The target is an NYN domain-containing protein from the Bacteria candidate phyla, and the sequence here may be just one domain of it. Its binding site is a mostly helical surface, with a hydrophobic middle and polar, often acidic, edges.

Target sequence: MIENKKSLEKPVYAFIDSQNLNLGVRSQGWKLDWRKFRQYLRNKYNVANAFAFIGYKAGNEKLYLQLQEMGYLVILKPTLELPDGSVKGNVDAELVLHTMVQFKNFNKAIIVSGDGDFHCLVEYLDQHEKIFHLFAPNKHYSSIYLEVP

Starting minibinder: QLSEEELYEFLREILRRLERRMPESSERRVLRLVFEAFLAWERIGDSDDFDELAEEIVEFLIRRLREEQ

All structures and binding outcomes here are computed predictions, not laboratory measurements. The binder has 69 residues, and every higher residue number below belongs to the target.

At the start, the binder's first helix lies along E94, L97, H98 and V101, while its third covers M100, C120, L121 and Y124. Each candidate is built on, and compared with, the best design so far: the baseline.

Under Y8->N and L31->V, predicted binding is worse. Y8 hydrogen-bonds to E94 and rests against L97 and H98, while L31 meets D92 and A93. Both replacements are smaller, which may cost packing, but the candidate has no reliable pose to inspect.

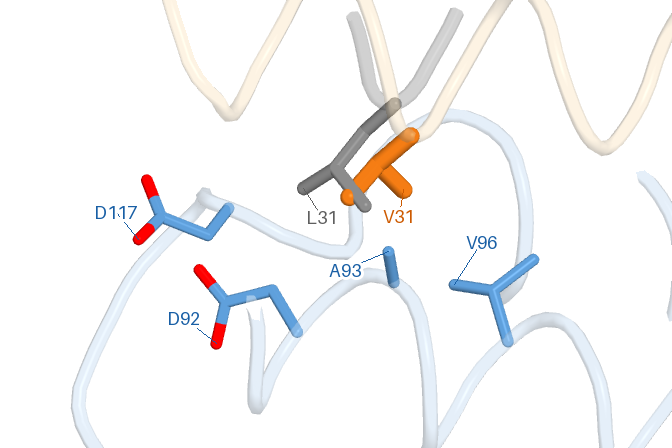
L31->V near target D92, A93, V96 and D117, with the old side chain gray, the new one orange and target residues blue. The close-ups each come from a single predicted structure, whose polar contacts are dashed; some don't hold up in repeat predictions, and the text doesn't count them.

If E27->D and E42->I go ahead, the baseline is expected to remain the better binder. Aspartate keeps the negative charge that E27 holds near D92 and D117, and isoleucine cannot make E42's hydrogen bond to Y124. The candidate's placement is uncertain, so neither explanation can be checked.

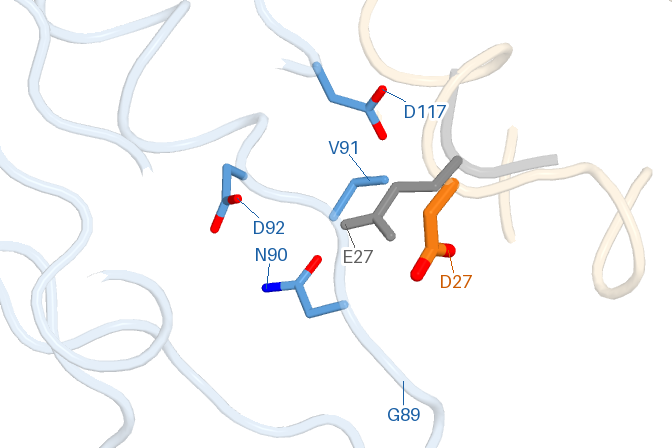
E27->D with target N90, V91, D92 and D117.

The L7->Y mutation reduces predicted affinity. L7 sits against V101, an easy pairing of aliphatic side chains. Tyrosine may be too bulky here, though the model settles on no clear arrangement.

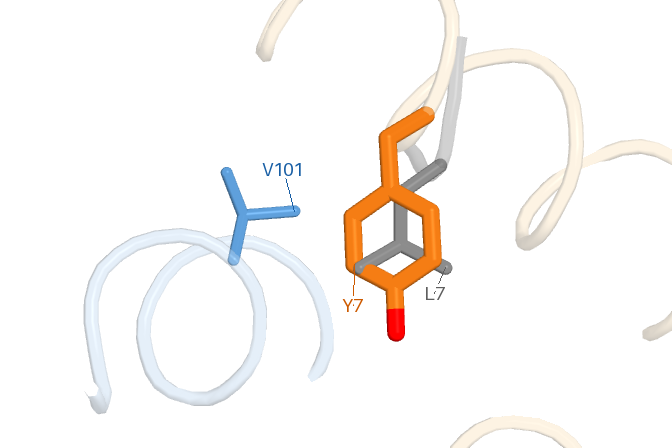
L7->Y beside target V101.

Under R32->K, modelled binding is better. Both side chains are positive and only graze C120 from the third helix, so the contacts don't explain the gain. K32 joins the baseline.

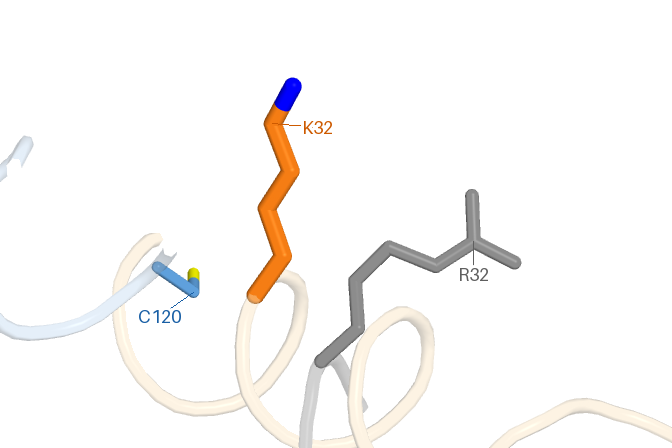
R32->K beside target C120.

With F38->L, the baseline is predicted to stay ahead. The phenylalanine reaches both M100 and F103, whereas leucine keeps only M100, and binder L11 loses its M100 contact too. The larger ring seems to fill this hydrophobic patch better.

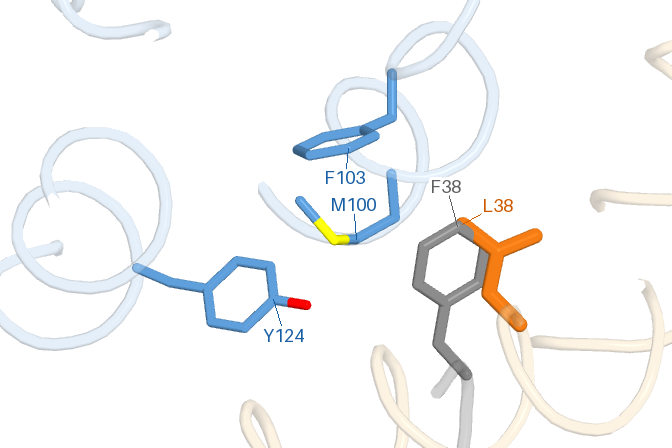
F38->L with target M100, F103 and Y124.

Y8->E together with L15->I lowers computed affinity. Glutamate gives up the tyrosine's hydrogen bond to E94 and merely brushes L97, H98 and V101, while position 15 loses its faint touch on A93 and L97. The binder shifts, drawing L11, V34 and F35 off M100, and new contacts at D92, V96 and L97 apparently don't compensate.

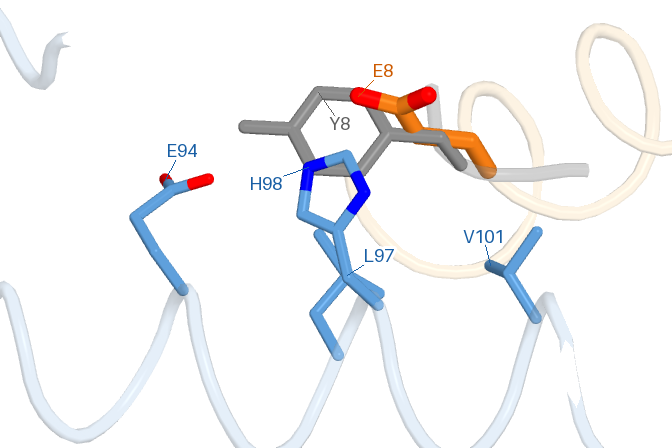
Y8->E with target E94, L97, H98 and V101.

Under R12->S and L15->I, predicted binding is far worse. R12 forms a salt bridge with E94 and leans on L97, and serine has neither its charge nor its reach. That is a plausible cause, but L15 changes too, and no dependable pose emerges.

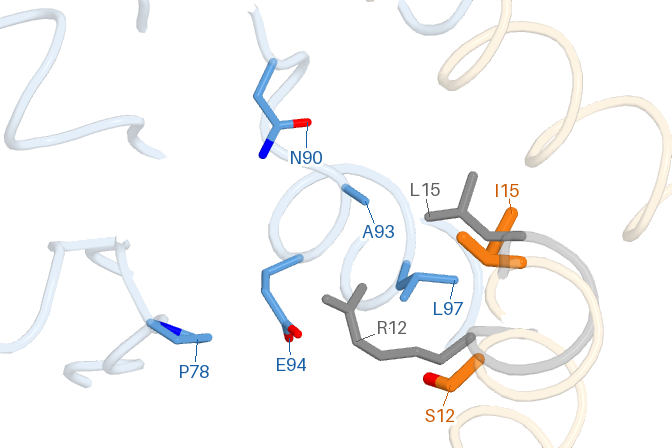
R12->S and L15->I with target N90, A93, E94 and L97.

If L15->V is made alone, the baseline is again the better predicted binder. Valine keeps a glancing contact with L97 but no longer reaches A93, and binder F38 comes away from F103. Like isoleucine, valine branches close to the backbone, which may suit this helix less well than leucine does.

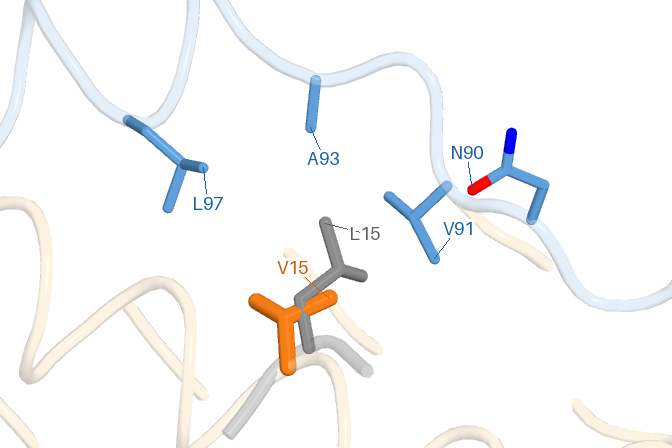
L15->V with target N90, V91, A93 and L97.

The E4->L and R28->L mutations sharply reduce predicted affinity. E4 lies against V101 and hydrogen-bonds to Q102 and N105, bonds that a leucine side chain cannot make. R28, in a binder loop, contacts H119 and C120. The model cannot place this candidate with confidence, and either change could be responsible.

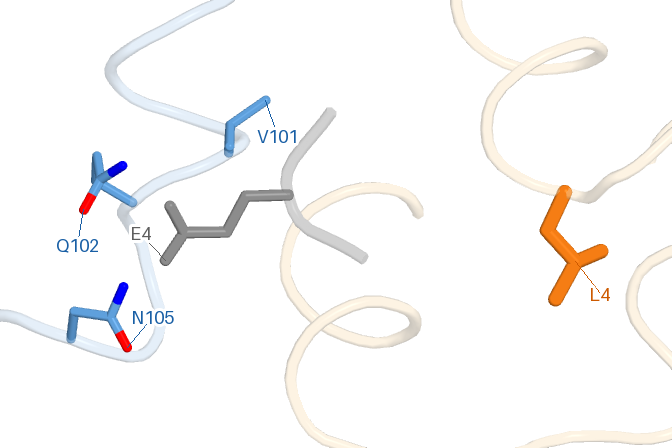
E4->L, laid onto the earlier design's pose, with target V101, Q102 and N105.

Under L39->D and E56->Q, modelled binding is far better. Aspartate keeps the leucine's contact with Y124 and adds a hydrogen bond to it, a natural pairing for a carboxylate and a tyrosine. Position 56, in the fourth helix, has no consistent target contact either way, and binder L11 and V34 slip off M100. The new bond is an appealing explanation, but the mutations are not tested separately. Both are carried forward.

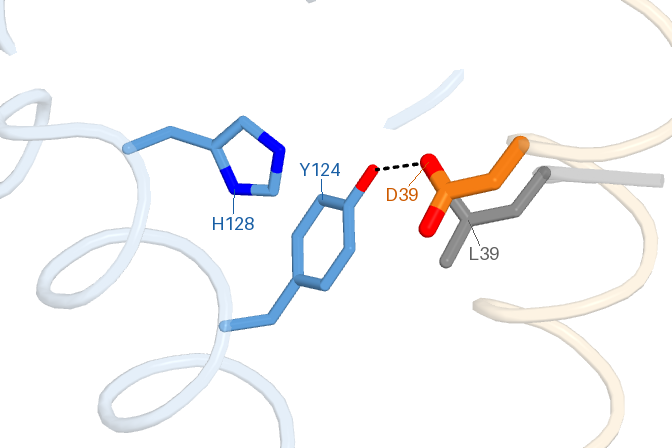
L39->D with target Y124 and H128.

If F35->Y goes ahead, the baseline is expected to be roughly matched. Either ring nestles among V96, M100, C120, L121 and Y124, and tyrosine adds a hydrogen bond to the L121 backbone. Salt bridges also appear from R28 to D117 and from E42 to K104. The cost of burying a hydroxyl may offset these additions, and F35 stays.

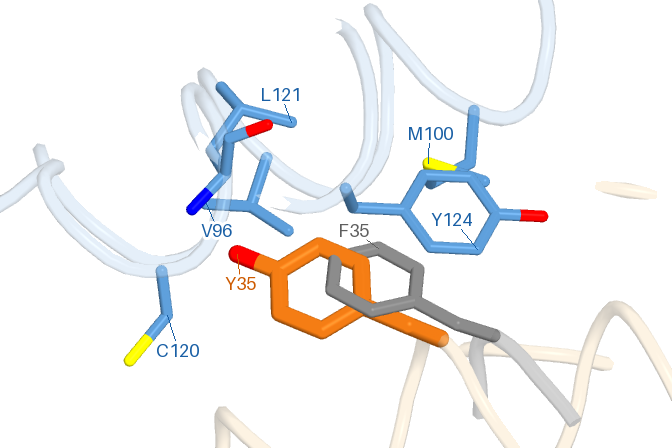
F35->Y among target V96, M100, C120, L121 and Y124.

R12->E with R28->F weakens predicted affinity. Position 12 still touches L97, but its salt bridge with E94 becomes a meeting of two negative charges. F28 lies against H119 and C120 but forfeits the arginine's salt bridge with E123. Both changes remove a positive charge beside a target acid, so both may contribute.

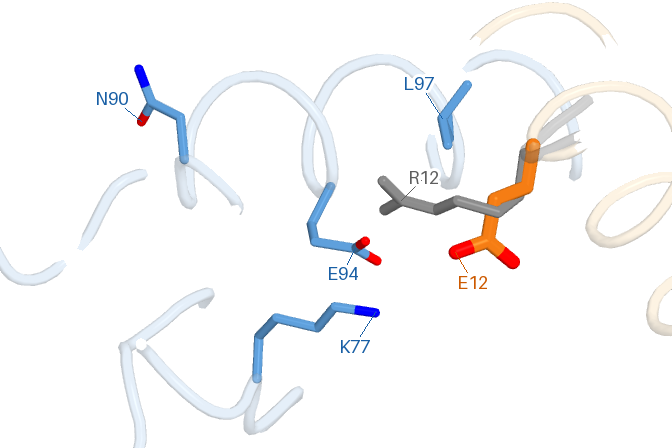
R12->E with target K77, N90, E94 and L97.

Under E4->R and F38->M, computed binding is far worse. Arginine still meets V101 but makes neither hydrogen bond to Q102 or N105. Methionine, like leucine before it, holds M100 and misses F103. How the damage divides between them is unknown.

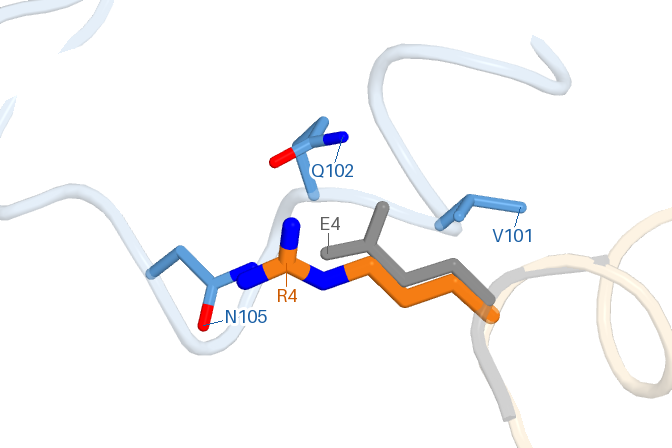
E4->R with target V101, Q102 and N105.

With L11->Y, the baseline remains the stronger predicted binder. L11 lightly touches L97, M100 and V101, whereas tyrosine brushes only L97, and binder Y8 loses V101. The ring probably fits poorly where leucine tucks in.

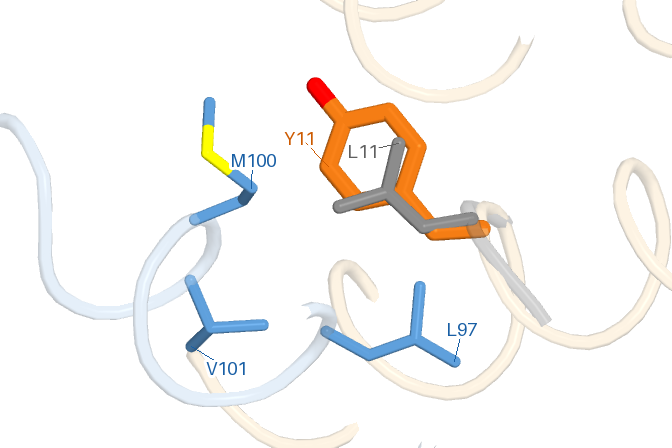
L11->Y with target L97, M100 and V101.

The L31->D mutation enhances predicted affinity. Aspartate keeps the leucine's contact with V96 and adds C120. The binder shifts: R29 replaces R28 against C120, V30 meets A93 and V34 meets V96. An acid is not an obvious partner for valine or cysteine, so the benefit may come from this reseating. D31 enters the baseline.

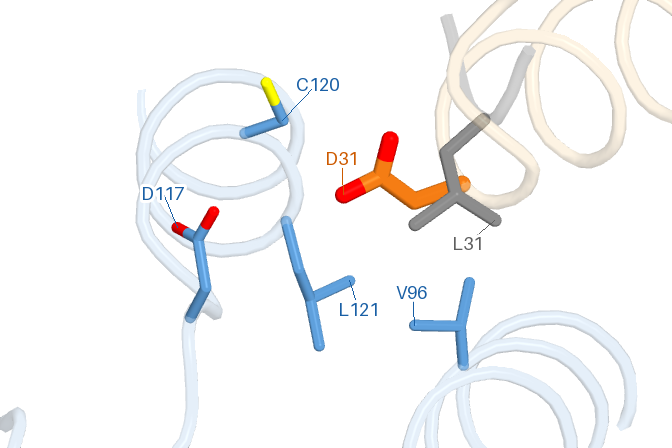
L31->D with target V96, D117, C120 and L121.

Under Y8->L, predicted binding is far worse. Leucine retains L97, H98 and V101 but loses E94, hydrogen bond included. R12, V34 and F38 also let go of L97, M100 and F103, respectively. D31 gains a hydrogen bond to the C120 backbone and V30 reaches D92, apparently without making up the loss. This lone mutation suggests that position 8 needs more than a greasy side chain.

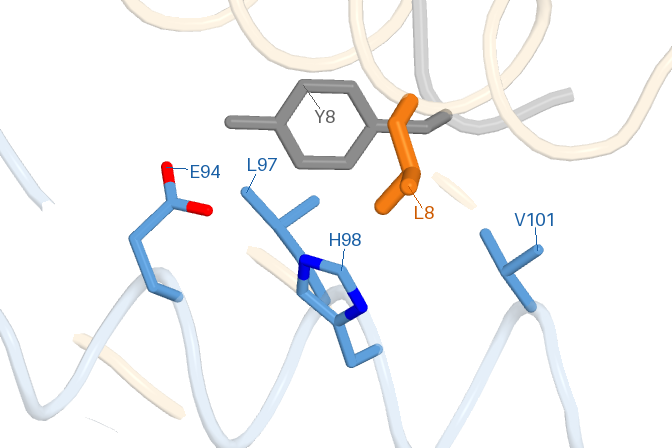
Y8->L with target E94, L97, H98 and V101.

The best design overall carries L31->D, R32->K, L39->D and E56->Q. It is predicted to bind far better than the starting design, with a confidently modelled interface.

Final sequence: QLSEEELYEFLREILRRLERRMPESSERRVDKLVFEAFDAWERIGDSDDFDELAEQIVEFLIRRLREEQ

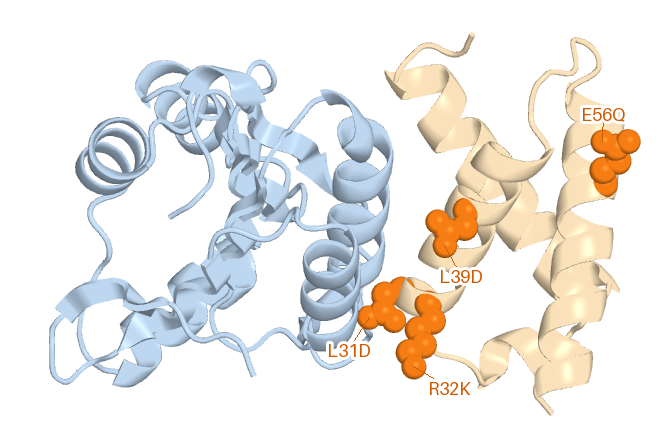
The final complex, with the target pale blue, the binder pale orange and side chains that differ from the start as orange spheres.

For this target, the predictions favor an aromatic core flanked by aliphatic side chains. F35 covers the patch around M100, C120, L121 and Y124, where tyrosine does about as well, and F38 spans M100 and F103. Leucine is preferred at 7, 11 and 15, while V30 and V34 cover A93, V96 and L97.

Around that core, they favor well-placed polar groups: tyrosine at 8 for E94, aspartate at 31 and lysine at 32. Paired mutations give more tentative support to glutamate at 4 for Q102 and N105, arginine at 12 near E94 and L97, and aspartate at 39 for Y124. The final model also pairs R29 with D117 and E42 with K104.

The changes to avoid are tyrosine at 7 or 11, valine at 15, a non-aromatic residue at 38, loss of the tyrosine at 8 and, probably, an acid facing E94.